# Antibody recognition of an archaeal aromatic ring hydroxylase

An exposed tryptophan, flanked by an arginine and an asparagine, is the most distinctive feature of this site on the target, an aromatic ring hydroxylase from Archaea (the chain shown may be one domain of it). Around it lie greasy loop residues, several prolines and a pair of acids.

Target sequence: MVDKDTVLEKLKEVYDPEIPFNIVDLGFIRDVVIDENGNVTVKMVLTSPFCPMMRYIIGNIKSKVREIKGVNEVNVVILDERWNPDMMSDEVKKKLGFTD

The starting binder was an antibody Fv, with residues numbered sequentially along each chain.

Starting design, VH and VL: VH: EVKLQESGAELVKPGASVKLSCKASGYTFTSFNIDWVKQRPGQGLEWIGNIYPGTLYLNYNEKFKNKATLTVDTSSSTAYMQLSSLTSDDSAVYYCARRSYLDLPLNPESRIFWGQGTSVTVSS VL: DIVMTQSQKFMSTSVGDRVSITCKASQNINTYVSWYQQKPGKSPKPLIYWAKQRYTGVPDRFTGSRSGTDFTLTISNVQSEDLADYFCEQYYDPPVTFGAGTKLELK

A model of the two together, with the target as the first chain:
């Protein structure tokens, strides 16, 4: 019922408040796991402790994913690794102006 | 056009306090950090801390937490740094900088922008 | 605190040369490194961020590179206007810290 691509498309509605790009394009979302009961775990990375709105972003993730039919619980897991530009695909890096 | 206009040079006595200002224009003041950096002659840069005007989120370098107080006035788009109990070691140029810690090439507003610096001289 | 070590305090060069300024981080900081140029009486000018990304308007003779915790700013074909102080900066964890600087001088 609920699939990973549907969750990822919904997460594109969540933006970083400093920067006018969604958190999927920025590469903050590393994985989405959905169990048989419709429980969704969103695995993400953060930039740095200087990020002023982390709790707000996590709240928006939970709120947006809960809008999807068939979703039960939403959990957000912060991974140990730190975000860096190479976590974006080559296509997204071009859209955001990175050069080789 | 982004501008950070820092207040003028200060000549102050030991033991006094001084409040430096950094007036921002040309961008959404509440959406970027204001960082403060100290530079003494012949010495490198020292980060003092930053403030995010939108939420008042603060980060201080532990070295400066009893020396500097960072505030903002969002109605005037102005950031402030108060330095207390001044000594000769506080004589320096102090910069404010608008900063995003997620700087992106096609978002020119995310680029770091430095003010011109404010000279503080502490002398008896 | 994360220490950024620039072991070269001064470097002498000639116009047209290639110079490399090094900066070593005391721990893994991924690519969270910027490079700045500073001339006397001026605020720092940003050159490089994310270890290798050049700011718009920075000449392509400036390149950044990373090998583990070793970061390098390379200036190919040095010009007289490149004579300045150069600082690395880490912004991985607070406090933000800077290298002590490397002054590039003409021979």
């Amino acid at each position: 019922m609920v699939d990973k691509d549907t969750v990822l498309e919904k997460l594109k509605e969540v933006y970083d408040p400093e920067i006018p790009f969604n958190i999927v394009d920025l590469g903050f979302i590393r994985d989405v796991v959905i169990d048989e009961n419709g429980n969704v775990t969103v695995k993400m990375v953060l930039t740095s402790p200087f990020c002023p709105m982390m709790r707000y972003i996590i709240g928006n993730i939970k709120s947006k994913v809960r809008e999807i039919k068939g979703v039960n619980e939403v959990n957000v897991v912060i991974l140990d690794e730190r975000w860096n530009p190479d976590m974006m695909s080559d296509e997204v890096k071009k859209k955001l102006g990175f050069t080789d | 056009e982004v501008k950070l206009q820092e207040s003028g040079a200060e000549l102050v006595k030991p033991g006094a306090s001084v409040k430096l200002s950094c007036k921002a224009s040309g961008y959404t003041f509440t959406s970027f950090n204001i960082d403060w950096v100290k530079q003494r002659p012949g010495q490198g840069l020292e980060w003092i801390g930053n403030i995010y005007p939108g939420t008042l989120y603060l980060n201080y370098n532990e070295k400066f937490k009893n020396k500097a107080t960072l505030t903002v006035d969002t109605s005037s788009s102005t950031a402030y740094m108060q330095l207390s109990s001044l000594t000769s070691d506080d004589s320096a140029v102090y910069y404010c900088a608008r900063r995003s810690y997620l700087d992106l090439p096609l978002n020119p507003e995310s680029r770091i922008f430095w003010g011109q610096g404010t000279s503080v001289t502490v002398s008896s | 605190d994360i220490v950024m070590t620039q072991s070269q305090k001064f470097m002498s060069t000639s116009v047209g040369d290639r110079v490399s300024i090094t900066c070593k981080a005391s721990q893994n900081i991924n690519t969270y490194v910027s490079w700045y140029q500073q001339k006397p009486g001026k605020s720092p000018k940003p050159l490089i961020y994310w270890a290798k990304q050049r700011y718009t308007g920075v000449p392509d003779r400036f390149t950044g590179s990373r090998s583990g915790t070793d970061f390098t700013l390379t200036i190919s074909n040095v010009q007289s206007e490149d004579l300045a102080d150069y600082f690395c900066e880490q912004y991985y964890d607070p406090p933000v810290t800077f290298g002590a600087g490397t002054k590039l001088e003409l021979k």

Both the structures and the outcomes here were computed, not measured: each design was judged on its modelled complex. Whether any of them binds in reality is unknown.

The tryptophan is target W83, and its neighbor R82 carries a positive charge. Nearby, target I19, F28 and F98 offer hydrophobic surface, target F50 and P52 form another greasy patch, and target D16 and E18 supply negative charge. In the starting model, VL Y32 and W50 and VH L102 sat against W83, VL D93 formed a salt bridge with R82, and the long CDR-H3 loop covered much of the rest. Each trial below was compared with the parent, the best design up to that point.

## Trial 1: VH Y52->W, VH Y57->F, VL Y32->M

Two substitutions fell in CDR-H2, where VH Y52 rested on target P52, and VH Y57 touched P52 and hydrogen-bonded through its side chain to the backbone of target P49. The third was in CDR-L1, where VL Y32 contacted target T47, R82 and W83 and made side-chain hydrogen bonds to the backbone of T47 and W83.

By the model, this triple variant was far less likely to bind, and the parent stayed. The predicted complex was too uncertain to assign new contacts. Phenylalanine and methionine both lack the tyrosine hydroxyl, so lost hydrogen bonds may have contributed, but the three effects can't be separated.

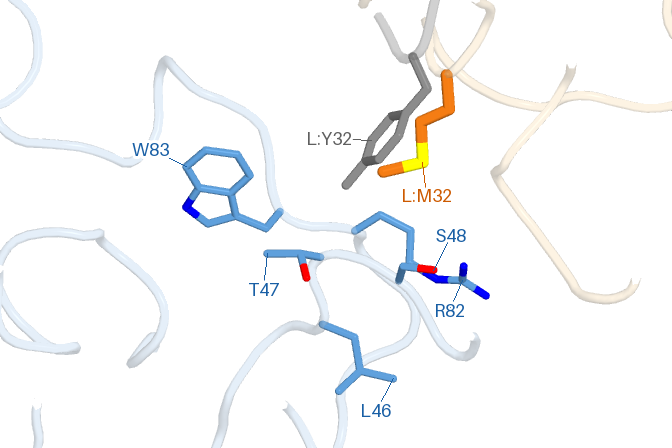
VL Y32->M near target T47, R82 and W83, with the old side chain in gray, the new one in orange and target residues in blue. Only one of the repeated predictions is pictured each time, with dashes for its possible hydrogen bonds; the text goes by what most predictions agree on, which may be fewer bonds.

## Trial 2: VH L106->I

VH L106, in CDR-H3, lay against target L96 and G97 and shared a backbone-to-backbone hydrogen bond with L96. This trial changed it alone, to a side chain of the same size but a different shape.

The result was less likely to bind, by the model, so L106 remained in the parent. I106 kept the backbone bond and the L96 contact but lost G97. Elsewhere, VH Y101 left target F50 for D16, E18 and C51, and VL N30 lost target N84. The branching of isoleucine close to the backbone may have suited this spot less well.

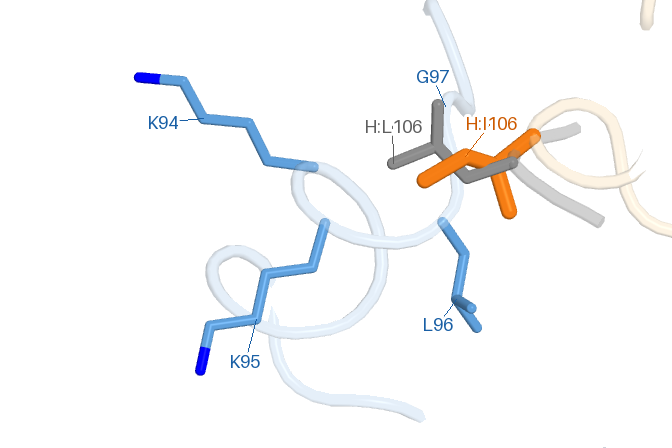
VH L106->I beside target L96 and G97.

## Trial 3: VH P105->V, VH N107->S, VL Q53->M

VH P105, in CDR-H3, covered target G97 and F98, while nearby VH N107 only grazed I19, P20 and F21. VL Q53, in CDR-L2, touched F98 and hydrogen-bonded through its side chain to the backbone of target T99.

Predicted binding was worse, and the parent was kept. V105 and S107 had no lasting contact with the target. M53 sat on G97 and F98 but lost the bond to T99, as expected for a side chain that is a poor hydrogen-bonding partner. VH L102 also lost I19 and W83. The trial doesn't show which substitution mattered most.

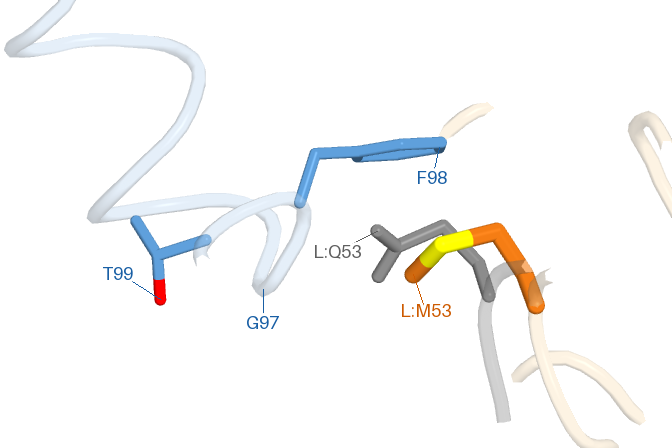
VL Q53->M near target G97, F98 and T99.

## Trial 4: VH L106->I, VL Q53->H, VL P94->E

The isoleucine at VH 106 returned, now with two light-chain substitutions. VL Q53 had its F98 contact and T99 bond, as before, and VL P94, in CDR-L3, rested on target P49 and F50.

This combination, too, was less likely to bind, by the model, and none of it was carried forward. I106 reached target I19 and L96 but had no backbone bond to L96. H53 kept F98 without the T99 bond, and E94 kept only F50. A charged glutamate is a doubtful match for the ring of F50, though the drop can't be assigned to it alone.

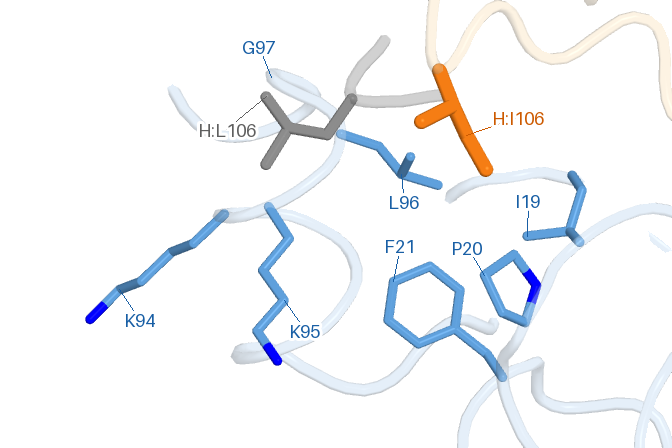
VH L106->I near target I19, P20, L96 and G97.

## Trial 5: VH P105->V

Here the proline that covered target G97 and F98 was replaced by valine on its own.

The variant was predicted to bind less well than the parent, which stood. V105 made only a glancing contact with target E18, and the whole binder shifted in the model. VH Y101 lost F50, and VH L102 lost I19 and W83. Proline is more rigid than valine, so the loop may have depended on it to hold its shape.

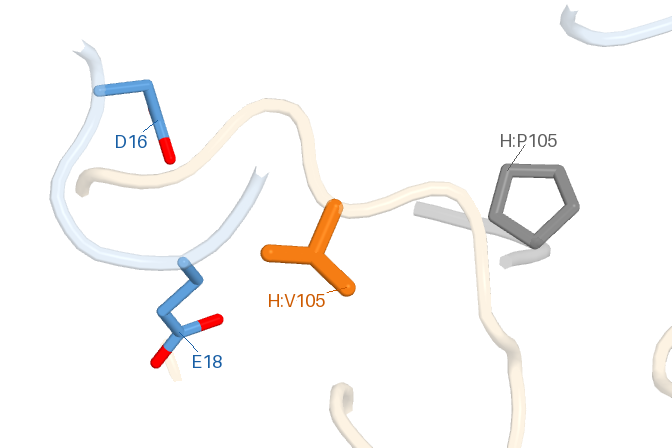
VH P105->V, with the old binder laid onto the new pose, near target D16 and E18.

## Trial 6: VH N50->R, VH Y52->H, VH L106->I

VH N50, in CDR-H2, brushed target F50, and VH Y52 lay on target P52. VH L106 had its contacts with L96 and G97 and its backbone bond to L96.

Together these substitutions were more likely to bind, by the model, and all three passed into the new parent. R50 settled on target F50, H52 stayed on P52, and I106 touched I19, P20 and L96. VH Y101 also hydrogen-bonded to target D16 through its side chain and to E18 through its backbone. Those polar contacts with two acids may have helped. I106 had done worse alone, so its effect seems to depend on its partners.

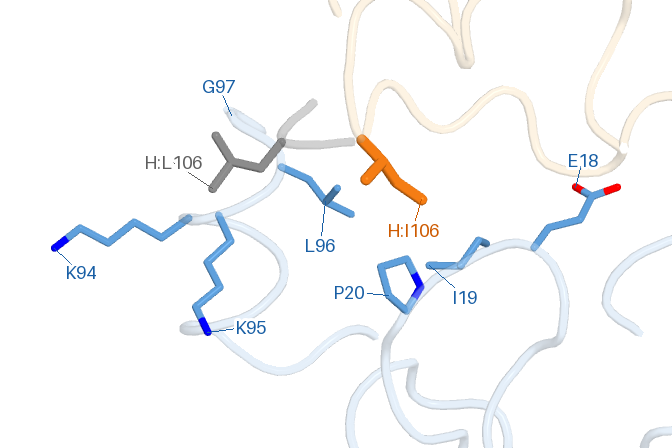
VH L106->I near target I19, P20, L96 and G97.

## Trial 7: VH H52->F, VH Y101->H, VL K52->R

In the new parent, VH H52 rested on target P52, and VH Y101 bonded to D16 and E18 while touching C51. VL K52, in CDR-L2, came close to target D100.

Predicted binding fell, and the parent was unchanged. F52 moved from P52 to M53. H101 kept both polar links but exchanged C51 for M53, and R52 stayed near D100. VH W47 and VL V96 both lost target F50. With the polar contacts largely intact, the model gives no clear cause.

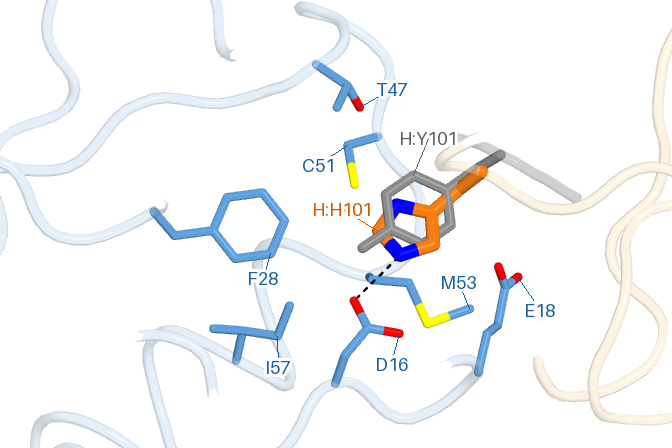
VH Y101->H near target D16, E18, C51 and M53.

## Trial 8: VH E109->Y

VH E109, late in CDR-H3, had no steady contact with the target. Tyrosine took its place.

This single substitution was more likely to bind, by the model, and joined the parent. Y109 lay across target I19, P20 and L96, while VH L104 gained F28 and T47. Some contacts went: VH W47 and R50 left F50, and VL Y32 lost its bond to the T47 backbone. A large aromatic ring suits a hydrophobic patch better than a charged glutamate does, which probably explains the gain.

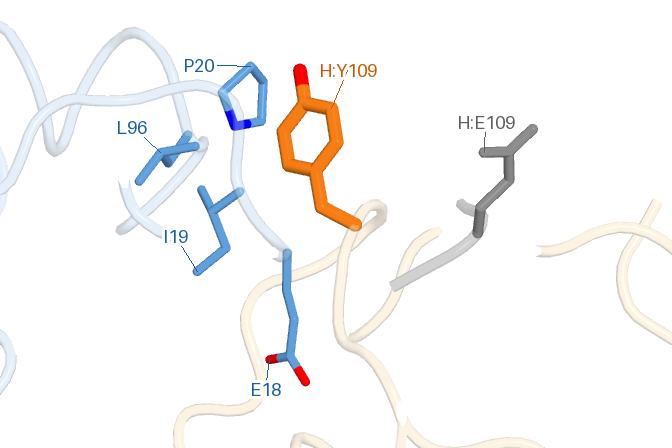
VH E109->Y, with the old binder laid onto the new pose, near target I19, P20 and L96.

## Trial 9: VH S31->N

VH S31, in CDR-H1, sat at the edge of the interface, just within reach of target E18.

Asparagine there made essentially no difference to predicted binding, and S31 was retained. N31 grazed target P17 and E18 without a firm contact. Swapping one small polar residue for another at the margin probably had little to act on.

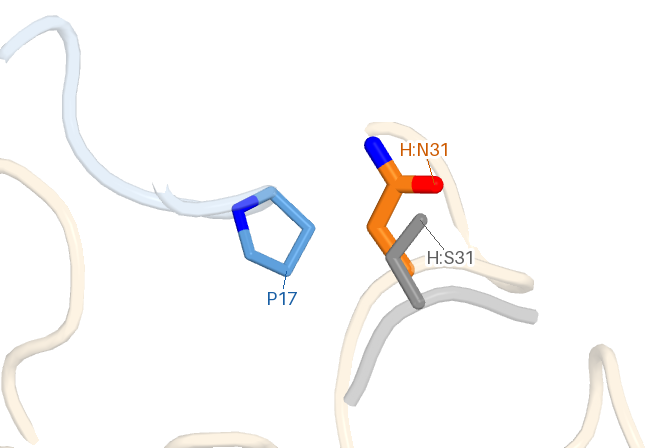
VH S31->N near target P17.

## Trial 10: VH Y57->V, VH Y101->T, VH L102->Q

By now VH Y57 touched only target P52, its earlier bond to P49 having gone. VH Y101 had a backbone hydrogen bond to E18 and contacts with E18, C51 and M53. VH L102 sat against M53 and I57, with a backbone bond to T47.

The trio was more likely to bind, by the model, and became part of the parent. V57 stayed on P52. T101 kept its backbone bond to E18, added one from its side chain, and touched P52. Q102 hydrogen-bonded to both D16 and E18, touched P17 and C51, and kept its backbone bond to T47. Polar side chains suit these acids better than leucine does, a plausible reason for the gain, though the three were never tested apart.

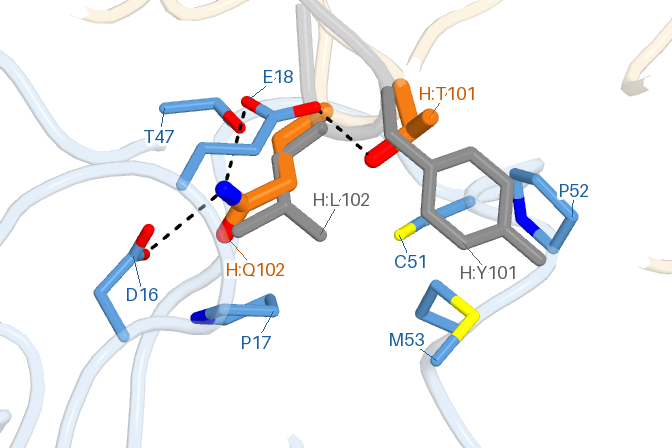
VH Y101->T and L102->Q near target D16, P17, E18, T47, C51 and P52.

## Trial 11: VL Y92->M

VL Y92, in CDR-L3, lay against target R82 and bonded to it through its own backbone.

Methionine left predicted binding about level, so Y92 stayed. M92 kept both contacts. Because the hydrogen bond came from the backbone, it could survive the change of side chain.

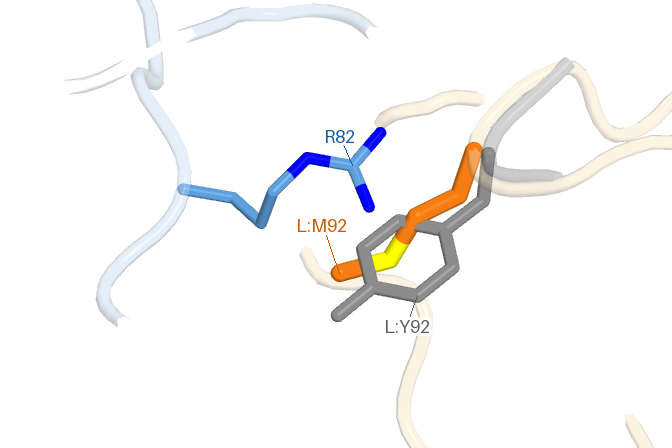
VL Y92->M beside target R82.

## Trial 12: VH T101->K, VH L104->T, VH Y109->W

All three positions were in CDR-H3. VH T101 held target E18 and touched P52, VH L104 filled a space between I19, F28, T47 and W83, and VH Y109 covered I19, P20 and L96.

By the model, this variant was far less likely to bind, and the parent survived. The binder shifted. K101 touched E18 but made no hydrogen bond to it, T104 had only fleeting contacts, and W109 kept just L96. Threonine is smaller and more polar than leucine, so a poorly filled hydrophobic pocket may be part of the cause, but the effects weren't isolated.

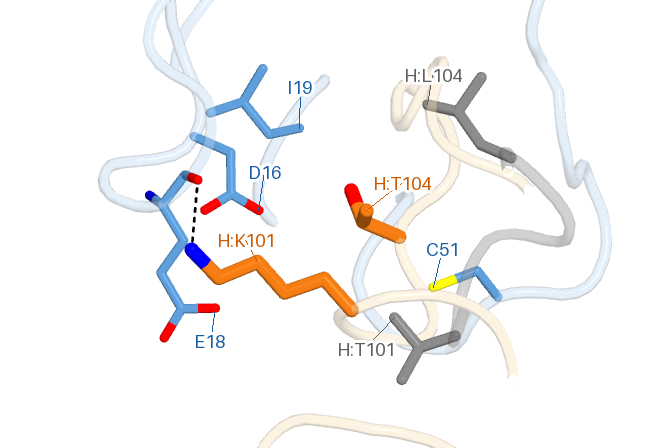
VH T101->K and L104->T, with the old binder laid onto the new pose, near target D16, E18, I19 and C51.

## Trial 13: VH Y109->L, VL Y49->D, VL P94->L

VH Y109 again had its patch of I19, P20 and L96. VL Y49, a framework residue, lay on target F98, and VL P94 touched F50.

Predicted binding dropped sharply, and nothing was carried forward. L109 and D49 had no steady contact with the target, although L94 still met F50. VH Q102 also lost D16, E18 and C51. Placing a charged aspartate where an aromatic ring had met F98 is a likely handicap, but the loss of Y109 could matter as much.

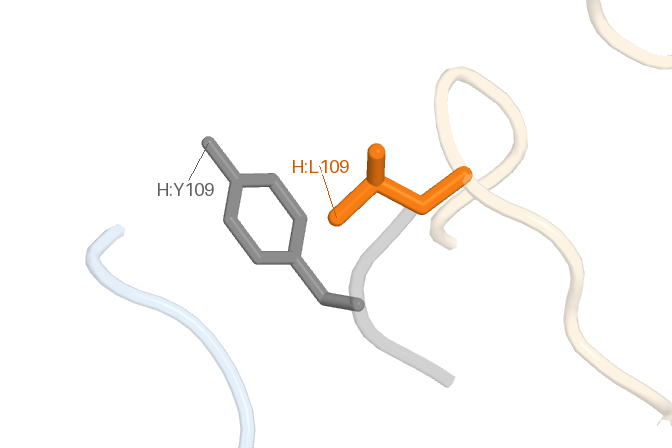
VH Y109->L, with the old binder laid onto the new pose; no target residue is close enough to be drawn.

## Trial 14: VL P94->S

VL P94 was then replaced by serine alone, with its contact on target F50 at stake.

The model rated the variant about equal to the parent, which was kept. S94 had no steady contact with the target, as its small polar side chain might suggest. The F50 contact from this position therefore seems to add little.

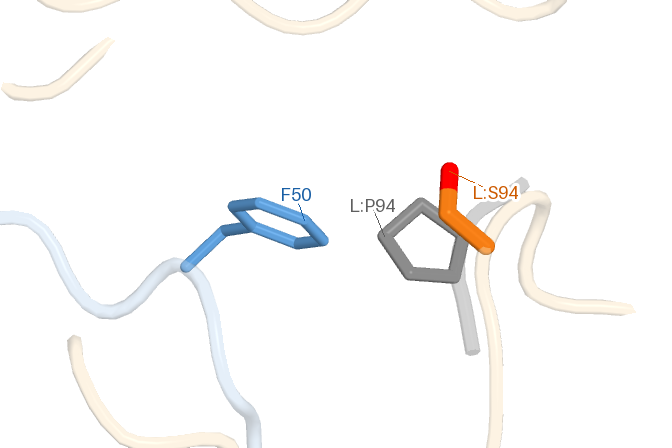
VL P94->S near target F50.

## Trial 15: VL P94->L

The same proline was next changed to leucine, again as a lone substitution.

Predicted binding was once more nearly unchanged, and P94 remained. L94 still touched F50, as a hydrophobic side chain could. This also makes L94 an unlikely main cause of the sharp drop in trial 13.

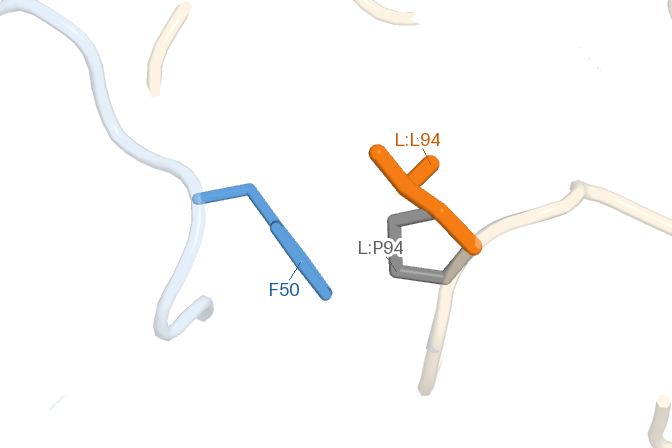
VL P94->L near target F50.

## Trial 16: VH H52->Y, VH Q102->L, VH Y109->T

VH H52 rested on target P52, VH Q102 bonded to D16 and E18, and VH Y109 covered I19, P20 and L96.

The combination was far less likely to bind, by the model, leaving the parent in place. Y52 touched P52 and M53. L102 kept its backbone bond to T47 but lost the side-chain bonds to both acids, which leucine can't make. T109 had no steady contact. The last two losses are the likelier causes, though they can't be separated.

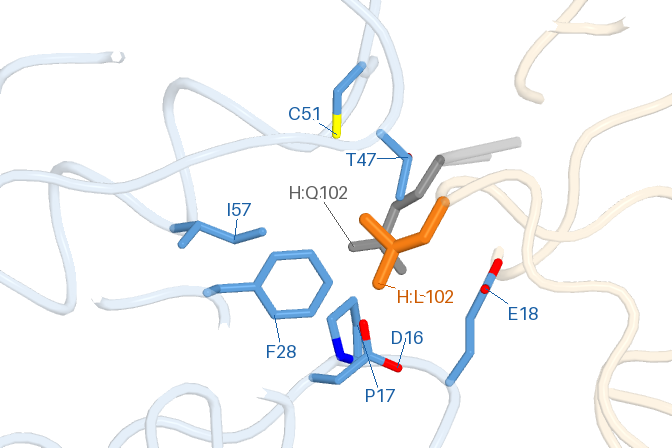
VH Q102->L near target D16, P17, E18, F28, T47 and C51.

## The final design

The parent from trial 10 was the overall best, and was predicted to be far more likely to bind than the starting design. It carried seven substitutions, all in VH: N50->R, Y52->H, Y57->V, Y101->T, L102->Q, L106->I and E109->Y.

Final design, VH and VL: VH: EVKLQESGAELVKPGASVKLSCKASGYTFTSFNIDWVKQRPGQGLEWIGRIHPGTLVLNYNEKFKNKATLTVDTSSSTAYMQLSSLTSDDSAVYYCARRSTQDLPINPYSRIFWGQGTSVTVSS VL: DIVMTQSQKFMSTSVGDRVSITCKASQNINTYVSWYQQKPGKSPKPLIYWAKQRYTGVPDRFTGSRSGTDFTLTISNVQSEDLADYFCEQYYDPPVTFGAGTKLELK

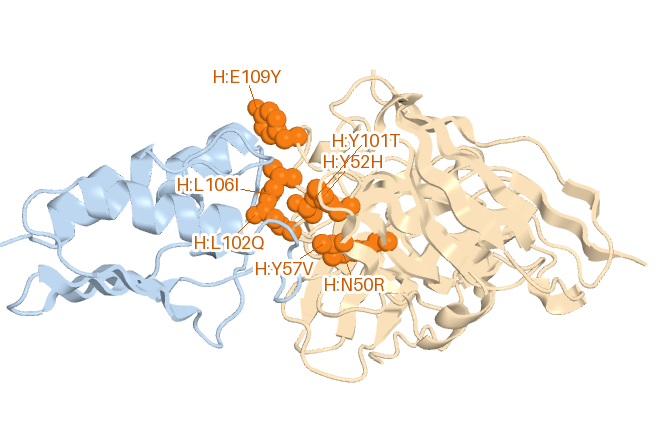
The whole final complex, with the target in pale blue, the binder in pale orange and the side chains that differ from the start as orange spheres.

## What this target wants from a binder

The predictions favor a CDR-H3 that is polar at one end and greasy at the other. Facing target D16 and E18, VH 101 and 102 did best as threonine and glutamine, which can hydrogen-bond to the acids. Leucine at 102 lost those bonds, although both positions changed only alongside others. Lysine at 101 came in a group that did far worse, so opposite charge alone is no safe guide.

Facing target I19, P20 and L96, VH 109 favors tyrosine, the clearest single gain. Tryptophan, leucine and threonine there all belonged to groups that fell sharply. Leucine at VH 104 fills the space by I19, F28, T47 and W83, and a small polar replacement looks risky. Proline at VH 105 is worth keeping, since valine alone did worse. Isoleucine at VH 106 should be judged in context: it lost alone and won with R50 and H52.

On the light chain, VL Y32 and W50 frame target W83, D93 pairs with R82, and Q53 holds the T99 backbone. W50 and D93 were never varied. Changes at Y32 and Q53 appeared only in groups that did worse, so keeping both is the cautious choice. A charge at VL 49, against F98, is also best avoided. By contrast, VL 92 and 94 and VH 31 tolerated the single substitutions tried, which leaves them freer for other needs.